The binder covers a patch of strands and loops on a Surface-adhesin protein E-like domain-containing protein from Brevundimonas. This surface mixes aromatic rings, glycines and prolines with charged and polar side chains. Every structure and every effect on binding described here is predicted by computer, not measured.

Target sequence: MLAILLAAALQTTAPQPDDHDLVLSSVGRFAVFADRTSLERDGEMVTIRALQVVEPGFEAGGRAYAGGWSNWRFDCAARTGDRLDFASLAEDGTEGPATPDSTPPAPVSPGGDMGDLFDIACAGARSEAETVTSVTAAVSRGRALLAELDGPGPTD

Starting 66-residue minibinder: MRRRNMSKREQLKELFERIMAQLYFSPGGFEDYEGVDPDEMSEEELEAFLRQFPQLEEELEEILSQ

Predicted complex (target, then binder):
């Protein structure tokens, strides 16, 4: 009679924020950073995580977020992209559970968020590309960039 | 690992919040979910809504089997 499973008090440790290599990919609806420490290549197939940062005060489904992580697989020869999963990033920096994405691979158009991410994954970032090394820095920097897009619009 | 001391309804609402975030962060437009409020949905309505998303099937069945 061993009814007691010792649930280990150990929790899965999230990656430390300072261990990232986050390259700014694009700024638009999101400030998007490509995480080069996550990059894996197998021939023409590349996987890479991307962090999408949203403006302060954002909510979806009644819950506030700082952003979200998407794990992408690109076919660099066929120029297709496939989002493998998504995990939310809470305002306090907590990464939520990853949910698989069932959308099939789709063509990557030049330009826009997916096109810029594809170029980094498949061809590499330009040498002058902006980088940060933590999720906290990415959120702070991404929000500053998003605020710059909204800029002094009231004077127009 | 996160342990949940949550009712079935609260677990369904959490799954709703996750899928809504996933949809918002998806490429392309996201405009079809305005006005959907999980606090105004019954457990049956939440379940029916969540069954539309095959990526949630395993977690949804785990919640419903409690």
């Amino acid at each position: 009679m061993l009814a007691i499973l010792l649930a280990a008090a150990l929790q899965t440790t999230a990656p430390q924020p300072d261990d990232h290599d986050l390259v700014l990919s694009s700024v638009g609806r999101f400030a998007v950073f490509a995480d080069r420490t996550s990059l894996e290549r197998d021939g023409e197939m590349v996987t890479i995580r991307a962090l999408q940062v949203v403006e302060p005060g954002f909510e979806a489904g009644g819950r506030a977020y700082a952003g979200g992580w998407s794990n992408w697989r690109f076919d660099c020869a066929a120029r297709t992209g496939d989002r493998l999963d998504f995990a939310s990033l809470a305002e306090d920096g907590t990464e939520g559970p990853a949910t698989p994405d069932s959308t099939p691979p789709a063509p990557v158009s030049p330009g826009g968020d997916m096109g810029d991410l594809f170029d980094i994954a498949c061809a590499g970032a330009r040498s002058e590309a902006e980088t940060v090394t933590s999720v906290t820095a990415a959120v702070s920097r991404g929000r500053a960039l998003l605020a710059e897009l909204d800029g002094p619009g009231p004077t127009d | 690992m996160r342990r949940r001391n949550m009712s079935k309804r609260e677990q369904l609402k959490e799954l709703f919040e996750r899928i809504m975030a996933q949809l918002y962060f998806s490429p392309g437009g996201f405009e079809d979910y305005e006005g959907v409020d999980p606090d105004e949905m019954s457990e049956e309505e939440l379940e029916a809504f969540l069954r539309q998303f095959p990526q949630l099937e395993e977690e949804l069945e785990e919640i419903l089997s409690q």

The binder meets the target mainly through its first helix and the following loop, with a further contact from its third helix. All substitutions are in the binder, and each mutant is built from and compared with the best design so far.

## Just past the first helix

Problem: Loop residue Ser26 hydrogen-bonds to target Arg83, and Pro27 rests on target Trp72 and Met114. What comes of Ser26 to Glu with Pro27 to Leu?

Solution: The rank is essentially unchanged, and the starting design stays. Glu26 lies against Arg83 but near the target's like-charged Asp101, while Leu27 finds no lasting partner. The lost proline contacts may matter little, or be offset.

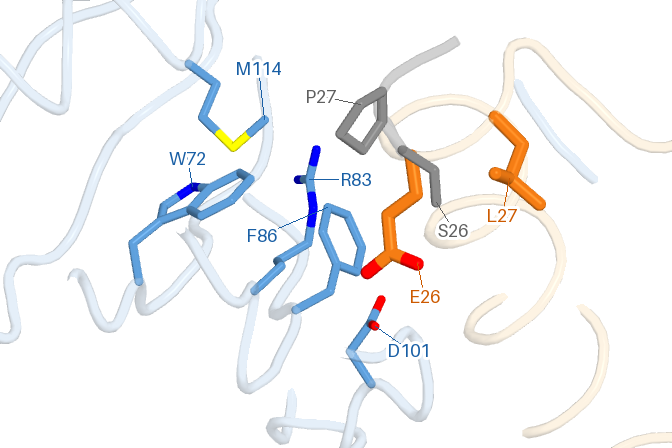
Ser26 to Glu and Pro27 to Leu near target Trp72, Arg83, Asp101 and Met114, with old side chains gray, new ones orange and target residues blue. Each close-up shows one of several predicted models, with close polar atoms joined by dashes; the text follows the consensus of the predictions, so the two can differ.

## Phe16 and Gln22

Problem: In the first helix, Phe16 grazes target Gly61, while Gln22 contacts target Phe86 and Thr99 and hydrogen-bonds to Arg83 and Pro100. How do Phe16 to Arg and Gln22 to Met fare?

Solution: The pair is computed to be neutral and is not kept. Neither new residue holds a contact, and the binder sits differently, so the tie says little about either position.

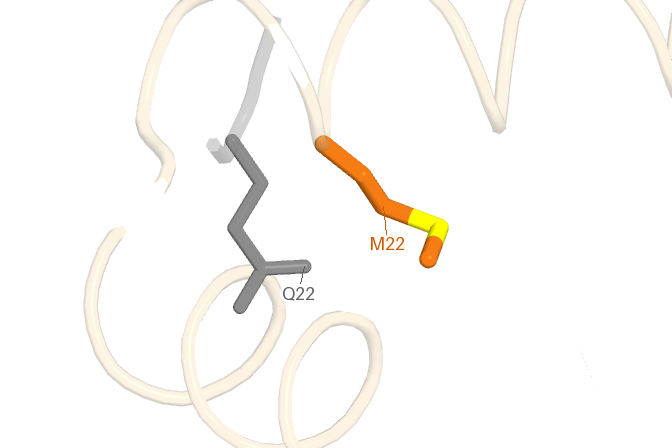
Gln22 to Met, with the old binder overlaid on the new pose and no target residue close enough to draw.

## Glu17 and Gln55

Problem: Glu17 forms a salt bridge with target Arg63 and a backbone hydrogen bond to Tyr65. Gln55, in the third helix, lies on target Thr99 and Pro100. What follows from Glu17 to His and Gln55 to Val?

Solution: This mutant ranks higher, and both substitutions carry forward. His17 keeps the Tyr65 bond and leans on Arg63, whose salt bridge passes to binder Glu14. Val55 contacts target Pro100 and Ser102. Engaging the arginine with both a ring and an acid may help, though neither substitution is tested alone.

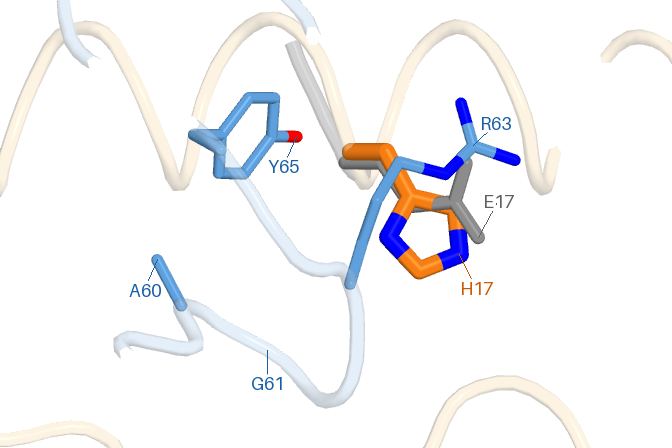
Glu17 to His beside target Gly61, Arg63 and Tyr65.

## Phe25 and Ser26

Problem: Phe25, ending the first helix, nestles among target Phe30, Gln52, Val54, Phe58, Gly67 and Phe86. Ser26 hydrogen-bonds to target Arg29 and Arg83. What do Phe25 to Leu and Ser26 to Glu do?

Solution: They are predicted to destabilize the complex greatly. Leu25 no longer packs against Gln52 or Val54, and Glu26 forms a salt bridge with Arg83 but sits near target Asp101. Since Glu26 appeared in a neutral mutant, losing the ring is the likelier cause.

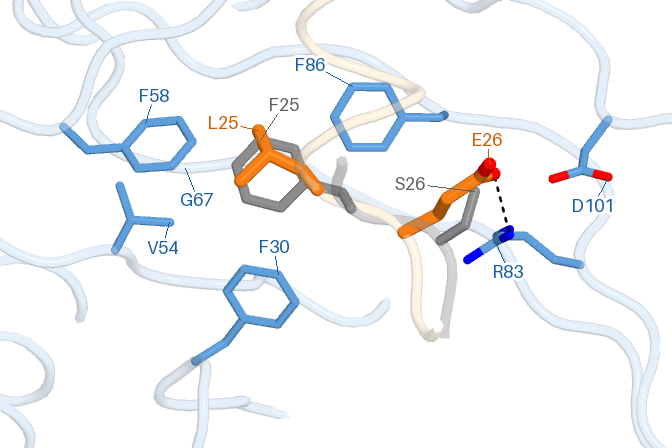
Phe25 to Leu and Ser26 to Glu among target Phe30, Val54, Phe58, Arg83, Phe86 and Asp101.

## Met20, Val36 and Val55

Problem: Met20 brushes target Gly61, loop residue Val36 has no regular partner, and Val55 contacts target Pro100 and Ser102. What about Met20 to Val, Val36 to Leu and Val55 to Asn?

Solution: The combination is computed to be favorable and becomes the best design so far. Val20 only skims the target and Leu36 stays clear of it. Asn55 hydrogen-bonds to the Pro100 backbone, a plausible but unproven source of the gain.

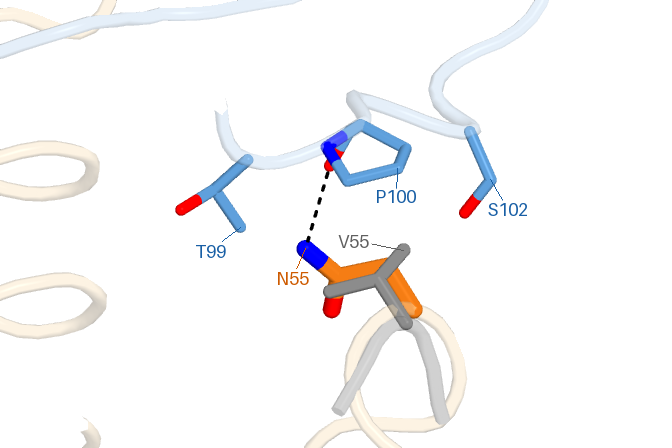
Val55 to Asn beside target Thr99, Pro100 and Ser102.

## His17 and Tyr24

Problem: His17 meets target Arg63 and Tyr65. Tyr24, in the same helix, lies on target Phe58 and Ala60, its backbone bonded to Arg29. How does the complex respond to His17 to Ile and Tyr24 to Ile?

Solution: The mutant ranks far lower. Ile17 loses the Tyr65 bond, Ile24 loses Ala60, and binder Ala21 leaves Tyr65. Branched side chains may cover these surfaces less well than flat rings.

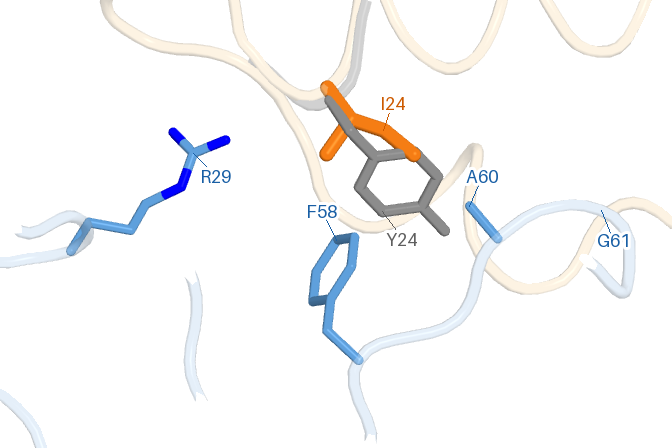
Tyr24 to Ile near target Arg29, Phe58 and Ala60.

## Phe16, His17 and Ser26

Problem: Phe16 skims target Gly61, His17 meets Arg63 and Tyr65, and Ser26 bonds to Arg29 and Arg83. What results from Phe16 to Val, His17 to Tyr and Ser26 to Asn?

Solution: The set is computed to be unfavorable. Val16 makes no contact, Tyr17 lies on Gly61 and Arg63 without the Tyr65 bond, and Asn26 bonds to target Ser70. Binder Gln22 loses its bonds to target Arg83 and Pro100, suggesting that the larger residues disturb the helix's seating.

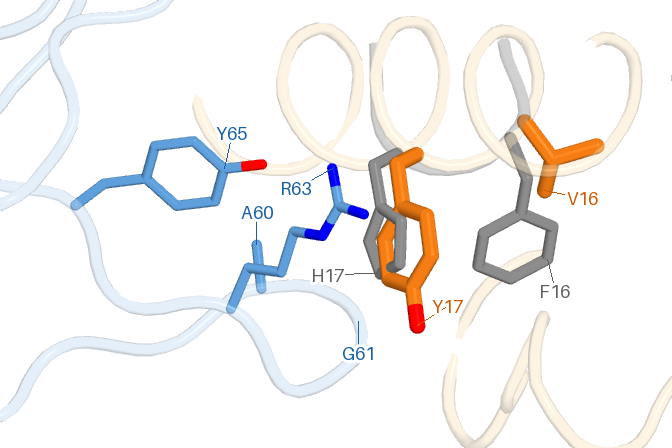
His17 to Tyr and Phe16 to Val near target Gly61, Arg63 and Tyr65.

## Tyr24 and Leu56

Problem: Tyr24 covers target Phe58 and Ala60, and third-helix Leu56 just reaches target Thr99. What is the effect of Tyr24 to Glu with Leu56 to Met?

Solution: This pair ranks lower. Glu24 keeps the old partners and adds a salt bridge with target Arg29, while Met56 settles on Thr99. The added contacts do not explain the drop, but an acid may suit this nonpolar spot less than a ring.

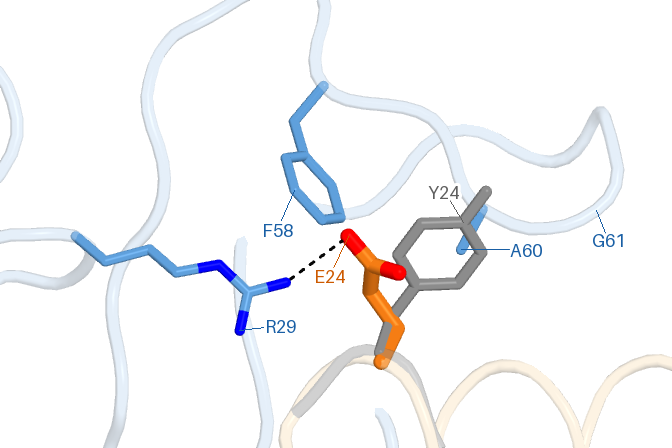
Tyr24 to Glu beside target Arg29, Phe58 and Ala60.

## Arg3, Phe25 and Pro27

Problem: Arg3 has no persistent target contact, Phe25 occupies the pocket around target Phe30 and Phe86, and Pro27 touches target Trp72. What happens with Arg3 to Gln, Phe25 to Asp and Pro27 to Phe?

Solution: Severe destabilization is predicted, and the binder cannot be placed reliably. Putting aspartate's charge in a largely nonpolar pocket is the leading suspect.

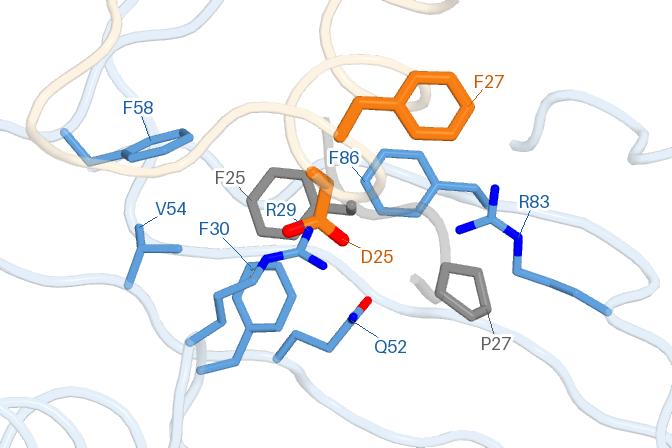
Phe25 to Asp and Pro27 to Phe, with the mutant overlaid on the earlier pose, near target Phe30, Val54, Phe58 and Phe86.

## Glu14 and His17

Problem: Glu14 pairs with target Arg63, and His17, a helical turn along, leans on the same arginine. Where do Glu14 to Arg and His17 to Phe leave the design?

Solution: It ranks much lower. Phe17 keeps the histidine's contacts and adds target Gly61, but Arg14 has no partner. Replacing the salt bridge with a like charge probably contributes.

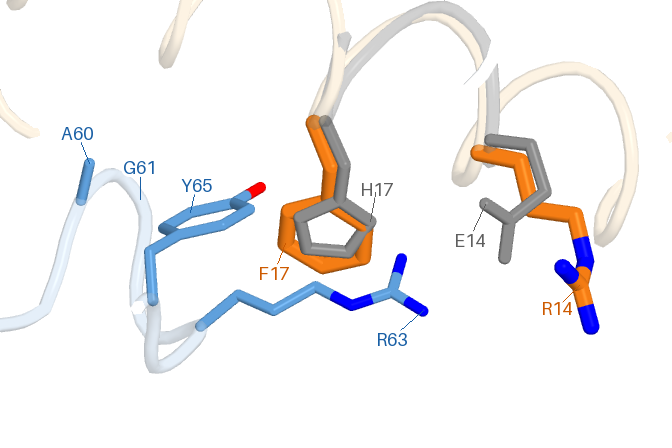
His17 to Phe and Glu14 to Arg near target Gly61, Arg63 and Tyr65.

## Gln22 and Phe25

Problem: Both residues touch target Phe86, with Gln22 reaching toward Thr99 and Pro100 and Phe25 toward Phe30 and Val54. How do Gln22 to His and Phe25 to Glu turn out?

Solution: They are computed to be highly unfavorable, with no trustworthy placement of the binder. The echo of Asp25 suggests that the pocket rejects acids, though His22 may share the blame.

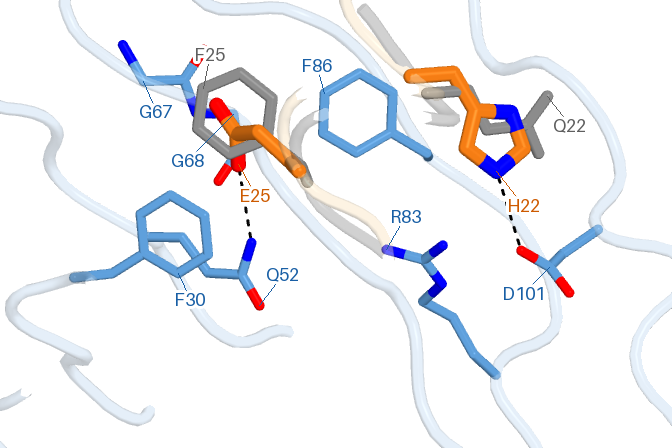
Phe25 to Glu and Gln22 to His near target Phe30, Gln52, Arg83 and Phe86.

## Across the helix end

Problem: Phe25 sits in its aromatic pocket, and Ser26 bonds to target Arg29 and Arg83. What do Phe25 to Ala and Ser26 to Met bring?

Solution: The rank falls steeply. Ala25 packs only against target Phe86, and Met26 loses the Arg83 bond. A methyl group probably leaves too much of the pocket empty.

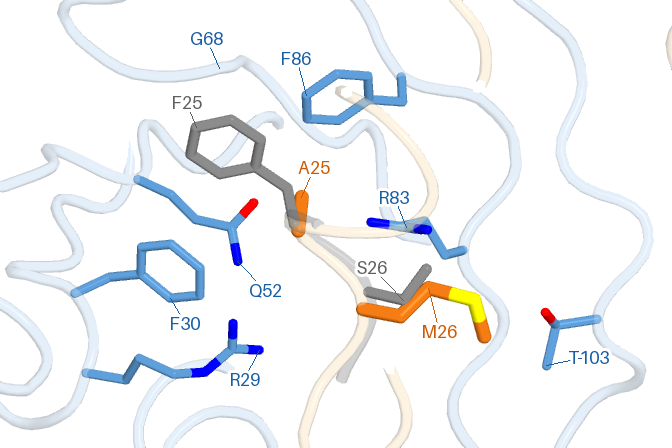
Phe25 to Ala and Ser26 to Met near target Arg29, Phe30, Arg83 and Phe86.

## Glu14 and Tyr24

Problem: Glu14 holds the salt bridge to target Arg63, and Tyr24 covers target Phe58 and Ala60. What comes of Glu14 to Trp with Tyr24 to Trp?

Solution: The pair is predicted to destabilize the complex strongly. Trp14 lies on target Arg63 and Pro97 but cannot form a salt bridge, and Trp24 loses Phe58. Bulk seems a poor replacement for matched charge and shape.

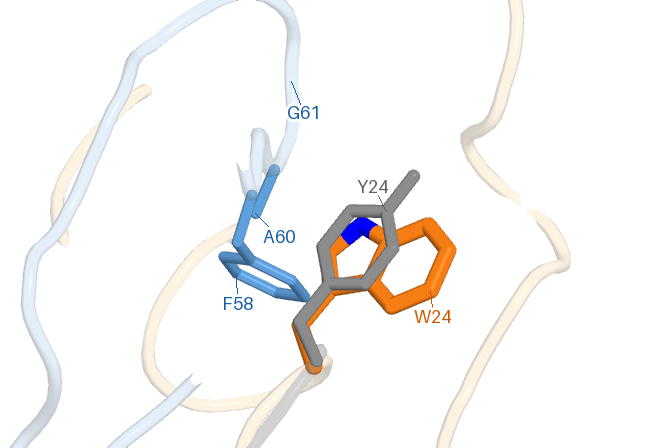
Tyr24 to Trp beside target Phe58, Ala60 and Gly61.

## Gln22 and Leu56

Problem: Gln22 contacts target Arg83 and Phe86 and bonds to the backbone of Thr99 and Pro100, while Leu56 grazes Thr99. How do Gln22 to Ile and Leu56 to Gln compare?

Solution: The mutant ranks lower. Ile22 keeps its packing but loses the Thr99 and Pro100 bonds, Gln56 rests on Thr99, and binder Asn55 lets go of Pro100. Leaving that target loop without these hydrogen bonds from either position may be the cost.

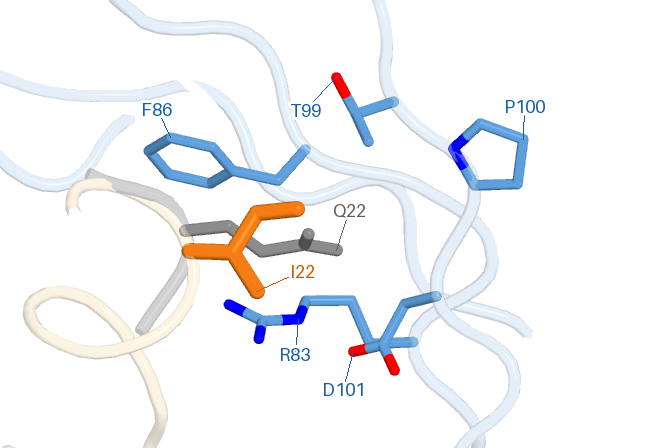
Gln22 to Ile near target Arg83, Phe86, Thr99 and Pro100.

## Gln22 and Glu34

Problem: Gln22 spans target Arg83, Phe86, Thr99 and Pro100, whereas loop residue Glu34 has no lasting contact. What follows from Gln22 to Thr and Glu34 to Ile?

Solution: These are predicted to stabilize the complex, and both are kept. Thr22 holds the same contacts as Ile22 did. Ile34 rests on target Ala60 and bonds backbone to backbone with Gly61, which binder Pro38 now touches too. This new foothold may outweigh lost contacts, including binder Tyr24 with Ala60 and Phe25 with target Phe58.

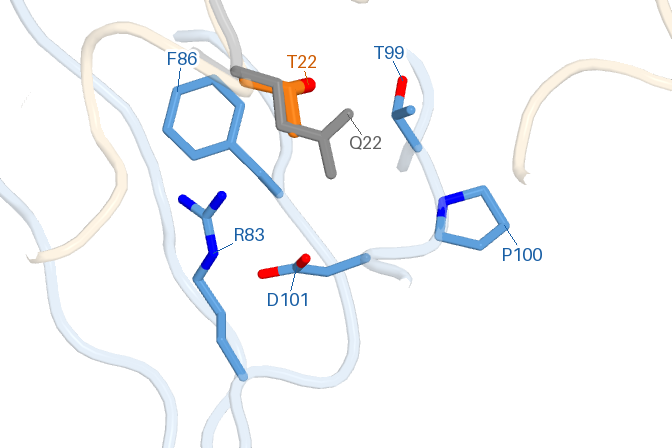
Gln22 to Thr near target Arg83, Phe86, Thr99 and Pro100.

## Phe16, Phe25 and Asn55

Problem: Phe16 brushes target Gly61, Phe25 sits against Phe30, Gln52, Val54, Gly67 and Phe86, and Asn55 bonds to Pro100. What about Phe16 to Leu, Phe25 to Leu and Asn55 to Asp?

Solution: The trio is computed to be very unfavorable. Leu16 touches nothing, and Leu25 trades packing on Phe30 and Gln52 for target Phe58 and Tyr65. Asp55 bonds to target Ser102 but approaches Asp101. Both the missing ring and charge repulsion could contribute.

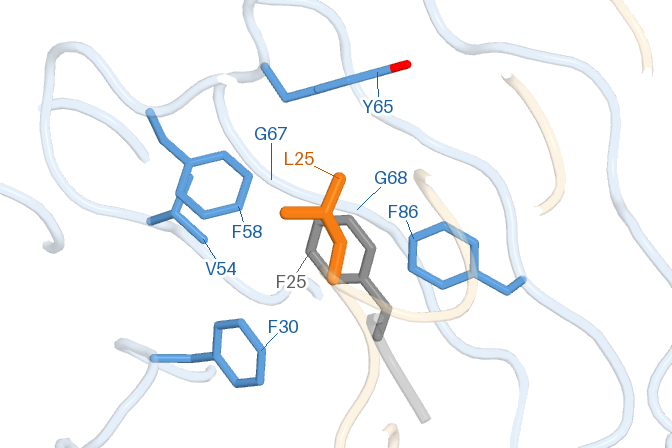
Phe25 to Leu among target Phe30, Val54, Phe58, Tyr65 and Phe86.

## Ser26 and Leu36

Problem: Ser26 now only skims target Arg29 and Arg83, and Leu36 lightly touches target Gly61. What do Ser26 to Asn and Leu36 to Gln do?

Solution: This mutant ranks far lower. Asn26 contacts and hydrogen-bonds to Arg83, and Gln36 still grazes Gly61. Binder Thr22 loses target Thr99 and binder Pro38 loses Gly61, but these modest shifts hardly explain so large a drop.

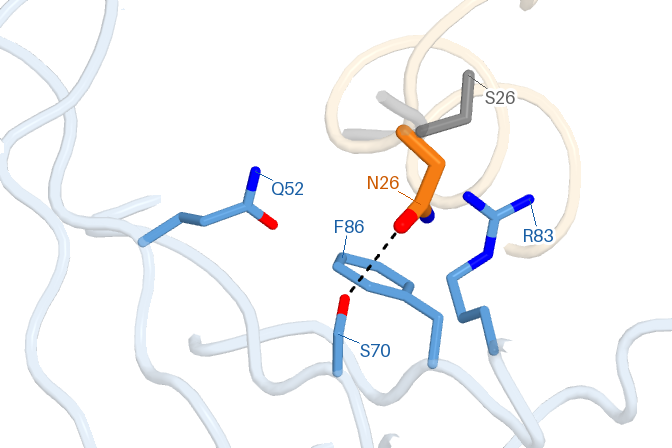
Ser26 to Asn near target Gln52, Ser70, Arg83 and Phe86.

## Ala21, Tyr24 and Leu56

Problem: Ala21 rests on target Tyr65, Tyr24 on Phe30 and Phe58, and Leu56 brushes Thr99. What results from Ala21 to Val, Tyr24 to Phe and Leu56 to Val?

Solution: The rank barely moves, so the best design so far stays. Val21 adds target Phe86, Val56 still brushes Thr99, and Phe24 keeps the tyrosine's contacts, suggesting that the hydroxyl is dispensable.

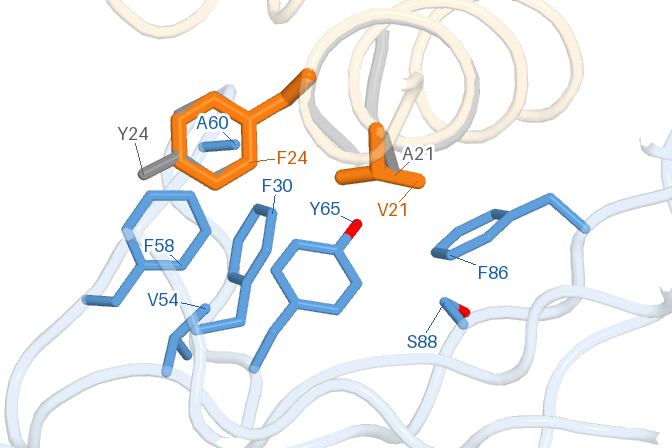
Tyr24 to Phe and Ala21 to Val near target Phe30, Phe58, Tyr65 and Phe86.

## The resulting design

The best design overall carries Glu17 to His, Met20 to Val, Gln22 to Thr, Glu34 to Ile, Val36 to Leu and Gln55 to Asn. It ranks far higher than the start, and its interface is predicted with confidence.

Its sequence: MRRRNMSKREQLKELFHRIVATLYFSPGGFEDYIGLDPDEMSEEELEAFLRQFPNLEEELEEILSQ

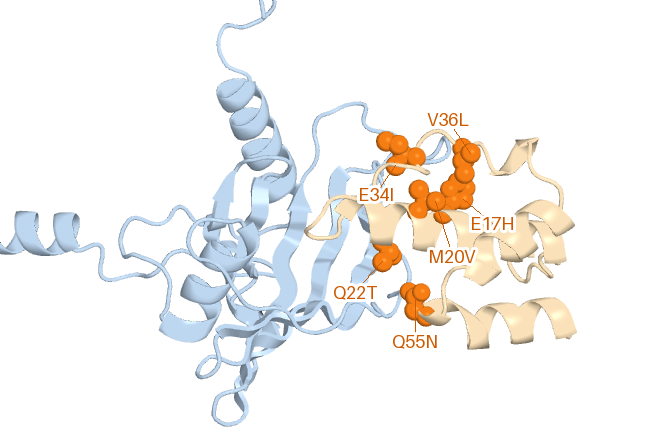
The whole complex, with the target pale blue, the binder pale orange and side chains that differ from the start as orange spheres.

## What the target wants

The predictions favor phenylalanine at binder position 25, in the pocket lined by target Phe30, Val54 and Phe86, with tyrosine or phenylalanine at 24 against target Phe30 and Phe58. They also favor an acid at 14 and histidine at 17 around target Arg63, and a small nonpolar residue at 21 on target Tyr65. Binder Arg18, never varied, engages target Pro97 through Thr99.

At the edges, the favored design has threonine at 22 on target Phe86 and Thr99, isoleucine at 34 on target Ala60, and a neutral hydrogen-bond donor at 55 for the target's Pro100 backbone.

The predictions argue against smaller or acidic residues at 25, giving up the acid at 14, isoleucine, glutamate or tryptophan at 24, and asparagine at 26. Because the substitutions came in groups, these preferences remain inferences, best supported at position 25.